# Designing a minibinder against a DUF2203 family protein

The target is a DUF2203 family protein from a Dehalococcoidia bacterium.

Target sequence: MTSRQFTMDEAFSYLAWLEERFLIIDRTTNSLENVLLTMEGLKSKSRSNGYSAIDAKMKKAEEDEKRLRSDLEETIKAINDEQIIIRDIKLGLVDFPFLWGEREVFLCWKKGEHSIQFWHNTDEGFASRKRI

Starting binder sequence: NPEALRRRVSTEAAVEAVEPFSRLAVTARRLKVVPFTEEEKEEIRRSLHDMVEFYRDNGLNTDPPIALRDEILRLLQ

Here is the predicted structure of the unmutated complex.
Amino acid sequence: MTSRQFTMDEAFSYLAWLEERFLIIDRTTNSLENVLLTMEGLKSKSRSNGYSAIDAKMKKAEEDEKRLRSDLEETIKAINDEQIIIRDIKLGLVDFPFLWGEREVFLCWKKGEHSIQFWHNTDEGFASRKRI
Amino acid sequence: NPEALRRRVSTEAAVEAVEPFSRLAVTARRLKVVPFTEEEKEEIRRSLHDMVEFYRDNGLNTDPPIALRDEILRLLQ
């Protein structure tokens, strides 16, 4: 149960890097949704006289899906390796473990927020966060 | 689940959560324009249940999958 405890300055220093990581996640997730939609469309068209062009498009889509999943994994791993807790990938919501005196809390940050302005207890979530 | 809120989200769980959400989001778009059989609707209900439980069991924020589930359940009526 030993985990990293961030100072306020440390947590703040990650915000620009997190913005870039969540931008990558958002782009990758959107691309994955588009690839899944393409694959569903190709399946509905692949009935009579299997065209090699359709087969090639399906193979490309499958390769893109695999690459996109790998890219997503790598990006999420980078955040987790810093021991920053991802709470919501789509909102870009993270918690930083923080020691307030002797009390363990989470500093709470969402993509788009310019600084760390919120916290909550370790048994609470985003909806219960309090302004610092 | 307070204990789930304290656990670190594994990289594997976070990545695994993206695909079912994305597939069901695509399904929600299709439900608005394409008819589905009762068997397909039942498979969708099972997938929604499994997605929400996966998020819950792995400490992920359940608000987004629950909102998607509720939207799809309305579309299935």

All structures and binding effects here are computed predictions, not measurements.

## Binder helix 1 and the N-terminal loop

Step 1. Binder V26, in helix 1, rests against target L37. How is predicted binding affected by V26K?

Result: Very negatively, so the starting design remains the parent sequence, the best design so far. No reliable bound structure emerges, probably because charged lysine is a poor partner for leucine.

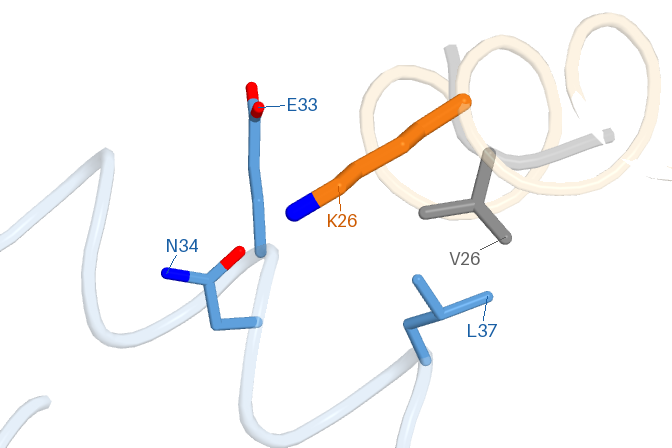
V26K overlaid on the parent's pose near target E33, N34 and L37, with the old side chain gray, the new one orange and target residues blue. These views use one predicted model apiece and draw its polar contacts as dashes; the description keeps to bonds found in a majority of the models.

Step 2. Binder R8, in the N-terminal loop, lies against target Q83 and hydrogen-bonds to its backbone. Is the R8F variant predicted to be a stronger binder than the parent sequence?

Result: No, far weaker. The binder cannot be placed with confidence. Phenylalanine's side chain cannot donate that hydrogen bond, which may explain the loss.

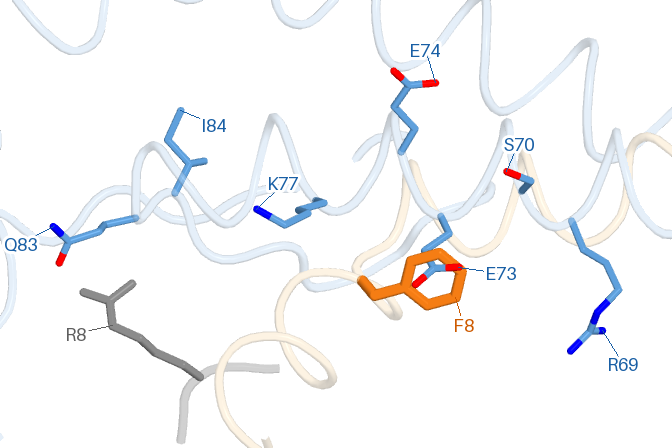
R8F overlaid on the parent's pose, with target residues including E73, K77 and Q83.

Step 3. Binder R6, in the same loop, contacts target T122. Does R6K hurt modelled binding?

Result: No, it is essentially unchanged, and R6 stays. K6 only grazes target R87, F106, T122 and D123, so keeping the positive charge may be enough.

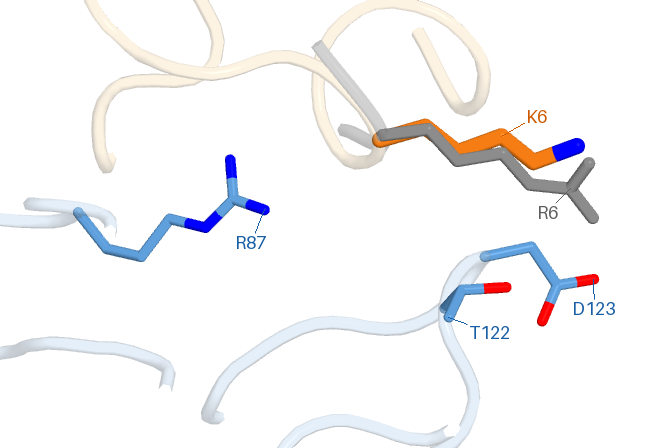
R6K with target R87, T122 and D123.

Step 4. Binder S22, in helix 1, sits against target E33. What is the predicted binding consequence of S22K?

Result: Greatly reduced binding, with no dependable model of the complex. Lysine could in principle pair with glutamate, but it may be too long for this spot.

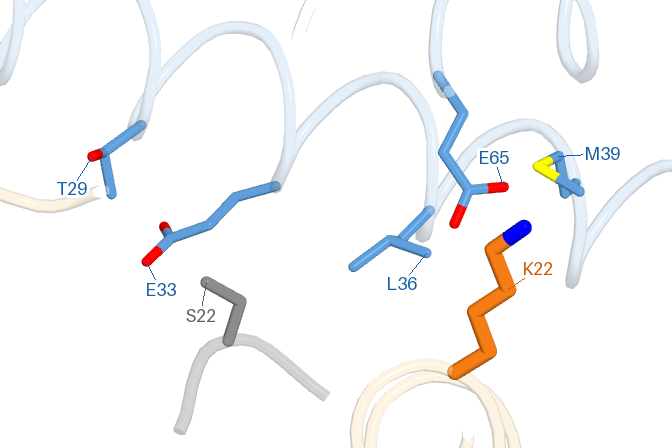
S22K overlaid on the parent's pose, with target residues including E33, L36 and E65.

Step 5. Binder A14, in helix 1, touches target I76. Would A14S strengthen the binder's predicted grip?

Result: No, it weakens the grip sharply, and the binder's placement becomes uncertain. A polar hydroxyl is probably unwelcome against isoleucine.

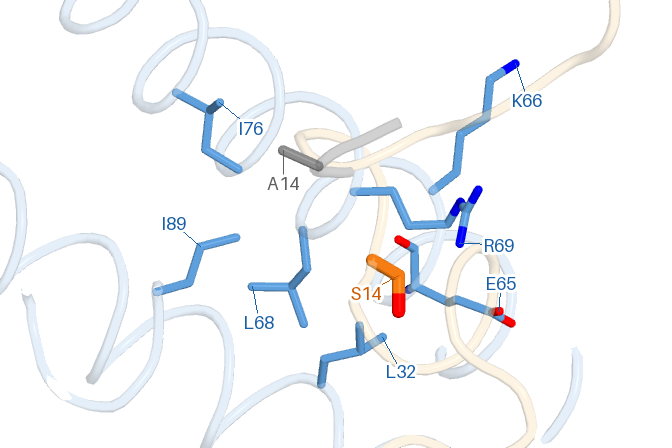
A14S overlaid on the parent's pose, with target residues including I76 and I89.

Step 6. A14G removes the binder methyl group that meets target I76. How does it affect computed binding?

Result: Very negatively, again without a convincing complex. Glycine offers no side chain to pack and may loosen the helix. Both substitutions suggest that alanine suits this site by being nonpolar and helix-friendly.

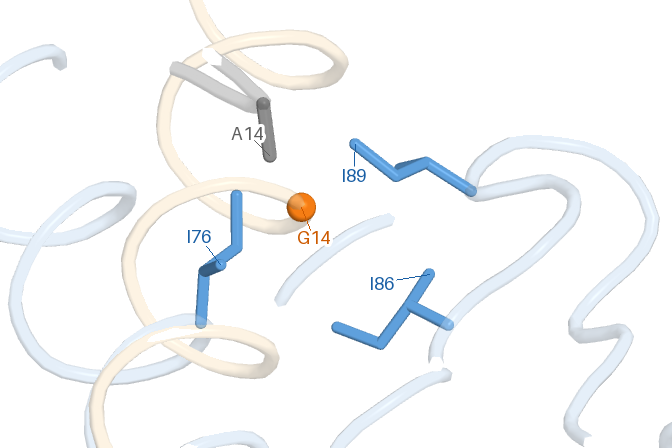
A14G overlaid on the parent's pose, with target I76, I86 and I89.

## The binder loops beside target R87

Step 7. Binder loop residue N61 makes a backbone-to-backbone hydrogen bond with target R87, and both touches and hydrogen-bonds to target D88. Is the N61T variant expected to bind more strongly than the parent sequence?

Result: Yes, and N61T is carried forward. T61 keeps those contacts and also packs against target R87, as does binder L60. Farther off, binder R30 gains a salt bridge with target E40. Branched threonine may favor the extended backbone needed to pair with the target's strand.

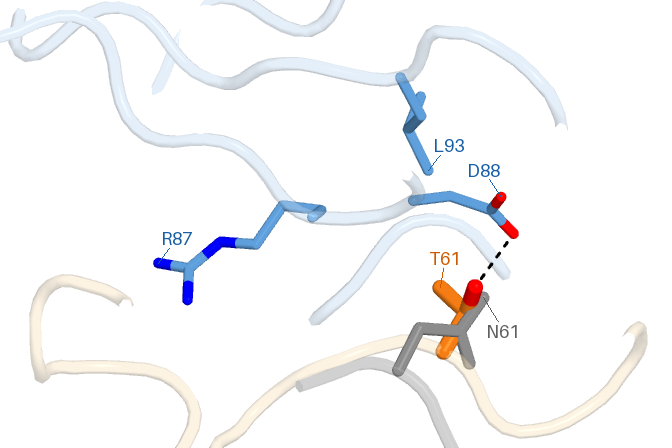
N61T with target R87, D88 and L93.

Step 8. Binder R6 now only brushes target R87 and T122. Does R6E hurt predicted binding?

Result: Yes, badly. E6 lies near the like-charged target E104. Hydrogen bonds from binder R7 to target R87 and from binder T61 to target D88 disappear, as does the packing of binder L60. Since lysine is tolerated here, repulsion is the likely cause.

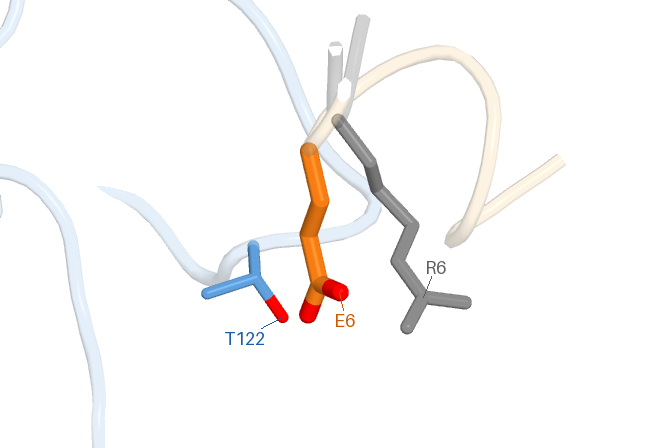
R6E with target T122.

## The middle of binder helix 1

Step 9. Binder E16 has no lasting contact with the target. What does E16A mean for modelled binding?

Result: Reduced binding. A16 makes no consistent contact either. Binder R7 loses its backbone hydrogen bond to target R87, while binder S22 and P64 gain contacts with target E33 and L91, respectively. These shifts do not clearly explain the decline.

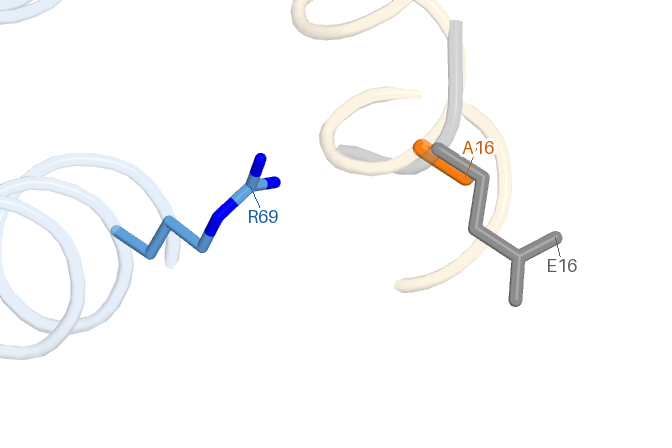
E16A with target R69.

Step 10. Binder R23 leans on target L36 and forms a salt bridge with target E65. Would R23Q tighten the computed grip?

Result: No, it weakens it greatly, leaving no trustworthy bound arrangement. Glutamine is shorter and neutral, so the missing salt bridge is a plausible reason.

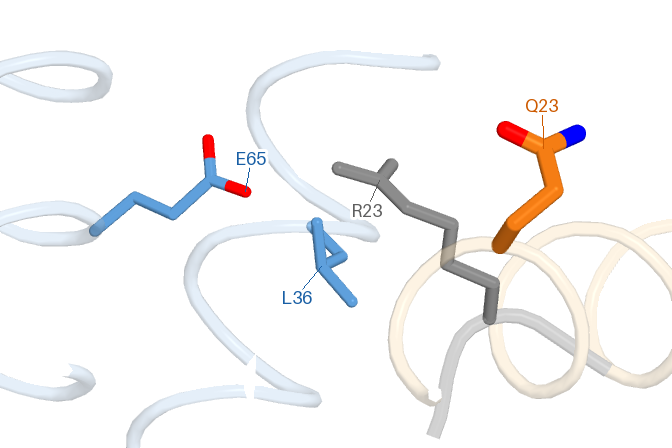
R23Q overlaid on the parent's pose, with target L36 and E65.

Step 11. E16R reverses the charge of binder E16, which lacks a steady target partner. How is predicted binding affected?

Result: Very negatively. R16 finds no partner either, and binder R23 ends up near the like-charged target K43. Removing the negative charge hurts and reversing it hurts more, which suggests that E16 helps by attracting nearby target R69.

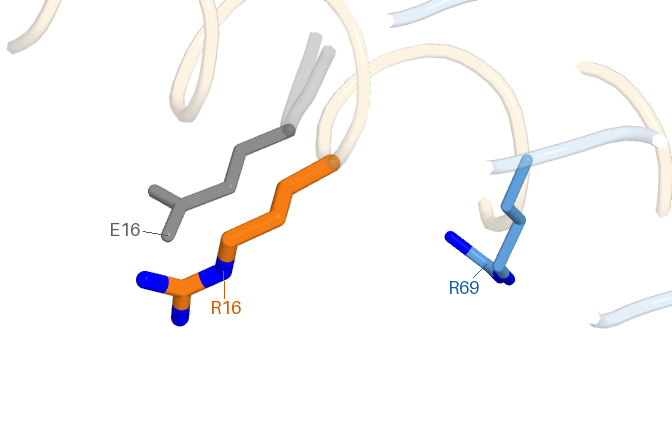
E16R with target R69.

Step 12. Binder E19 forms a salt bridge with target R69 but sits close to the negative target E65. Is the E19F variant predicted to be a stronger binder than the parent sequence?

Result: Yes, stronger, and E19F joins the parent sequence. F19 nestles against target L32, E65 and R69, and binder S22 also reaches L32. The ring probably covers the leucine and the nonpolar stems of both charged residues while removing a repulsion, outweighing the lost salt bridge.

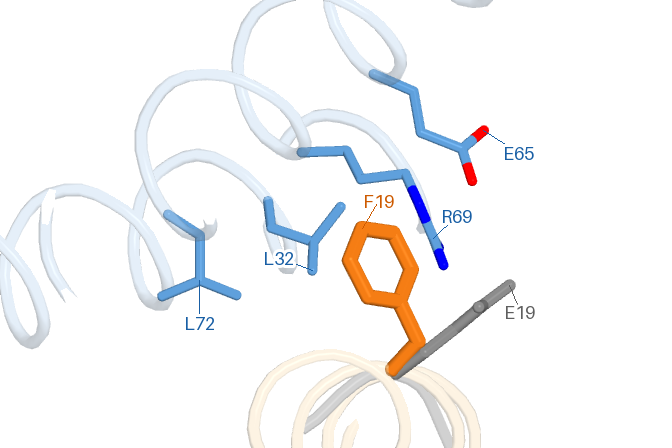
E19F with target L32, E65, R69 and L72.

## Binder helices 2 and 3 and their connecting loop

Step 13. Binder P64, in helix 3, rests on target D88. Does P64T hurt computed binding?

Result: No, it helps, and P64T is kept. T64 hydrogen-bonds to target D88 and contacts target K90, although binder R23 loses its contact with target L36. The gain plausibly comes from threonine's hydroxyl, a hydrogen-bond donor that proline lacks.

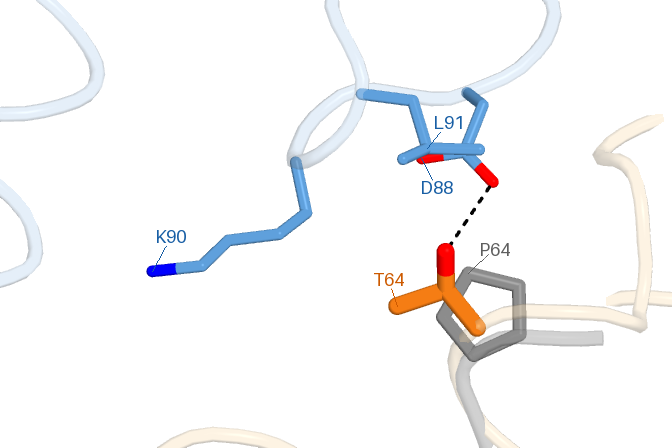
P64T with target D88, K90 and L91.

Step 14. Binder L60, in the loop, lies against target R87. What is the expected binding consequence of L60E?

Result: Greatly reduced binding. E60 only skims target R87 and D88. Binder G59 loses its backbone hydrogen bond to R87, and binder R8 and R30 lose packing. New contacts, including a salt bridge from binder R29 to target E33, do not compensate. Nonpolar packing on the arginine seems more useful here than an opposite charge.

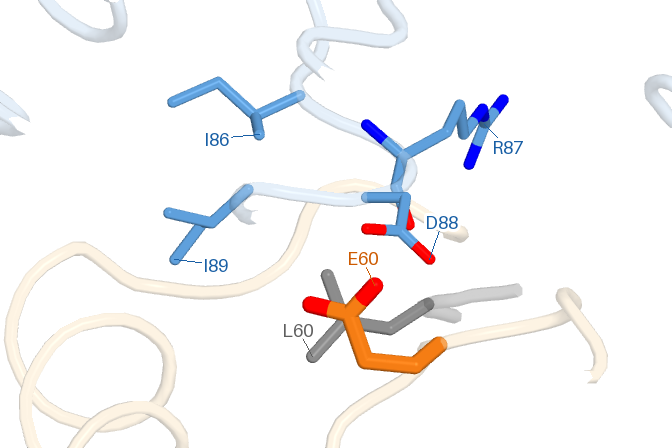
L60E with target I86, R87, D88 and I89.

Step 15. Binder D57, in helix 2, makes no sustained target contact. Would D57E strengthen the modelled grip?

Result: No, it stays roughly where it is, and D57 is retained. E57 likewise does not engage the target, so the extra length probably matters little.

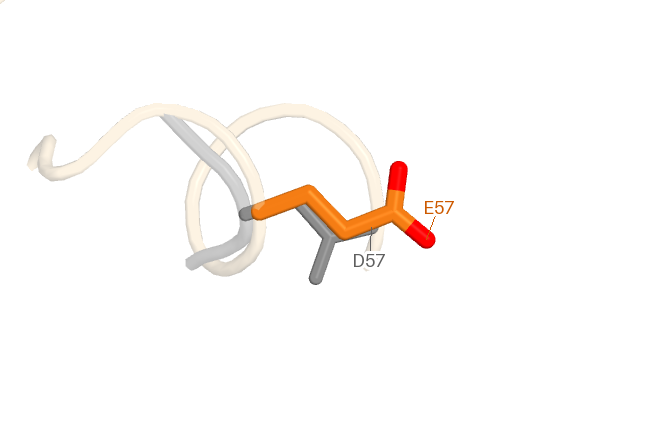
D57E, with no target residue close enough to be drawn.

Step 16. L60K puts a positive charge where binder L60 meets target R87. How does it affect predicted binding?

Result: Very negatively, and no reliable complex is found. Lysine may be repelled by R87, but the failure of both charges points to a need for leucine's nonpolar surface.

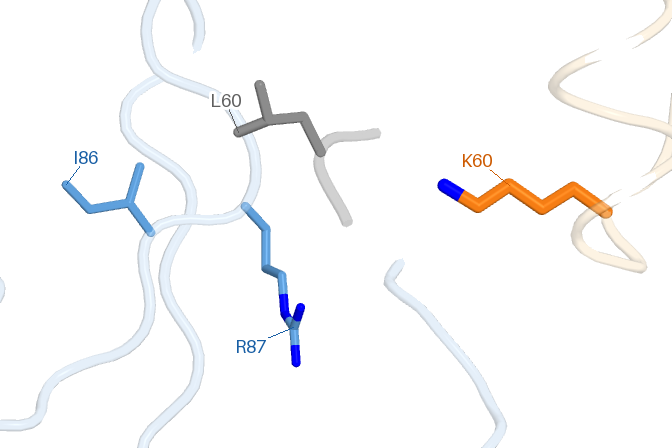
L60K overlaid on the parent's pose, with target I86 and R87.

## The binder's N-terminus

Step 17. Binder loop residue P2 has no regular target contact. Is the P2A variant predicted to bind more strongly than the parent sequence?

Result: No, about equally, so P2 stays. A2 just brushes target D123, and binder R23 regains its contact with target L36. The position seems too peripheral to matter much.

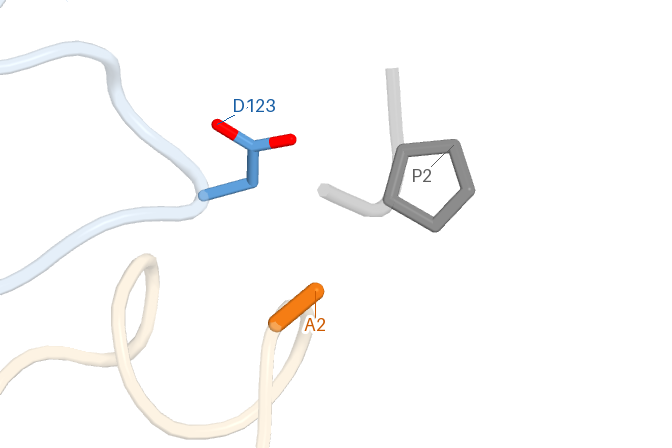
P2A with target D123, the parent binder overlaid on the variant's pose.

## The whole interface

The best design carries N61T, E19F and P64T. Its complex is modelled with confidence, and it is predicted to bind far better than the starting design.

Final binder sequence: NPEALRRRVSTEAAVEAVFPFSRLAVTARRLKVVPFTEEEKEEIRRSLHDMVEFYRDNGLTTDTPIALRDEILRLLQ

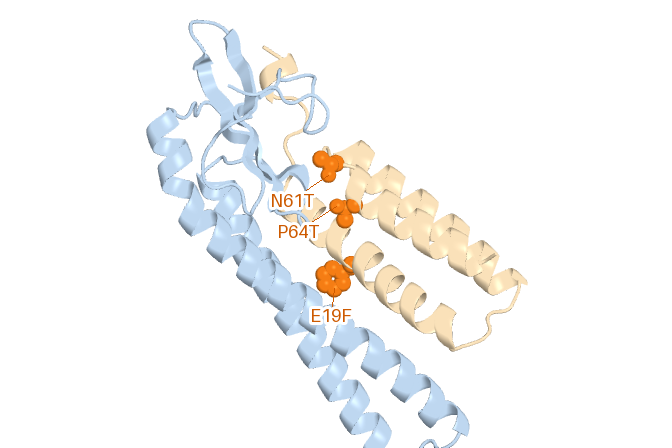
The final complex, with the target pale blue, the binder pale orange and the side chains that differ from the start as orange spheres.

## What this target wants from a binder

The predictions favor a largely nonpolar face on binder helix 1: alanine at 14 against target I76, an aromatic ring at 19 against target L32, and valine at 26 against target L37. Binder T11, V15 and V18 extend this face, though they go untested. Small serine is preferred to lysine at 22. Complementary charges flank the face, with binder E16, R23 and R30 pairing with target R69, E65 and E40, respectively, in the final model.

A second anchor lies around target R87 and D88. It relies on backbone hydrogen bonds from binder R7, G59 and T61, and the predictions favor leucine at 60 and hydrogen-bonding threonines at 61 and 64.

On the binder, the predictions argue against lysine at 22 or 26, serine or glycine at 14, either charge at 60, glutamate at 6, phenylalanine in place of R8, and giving up the charges of E16 or R23.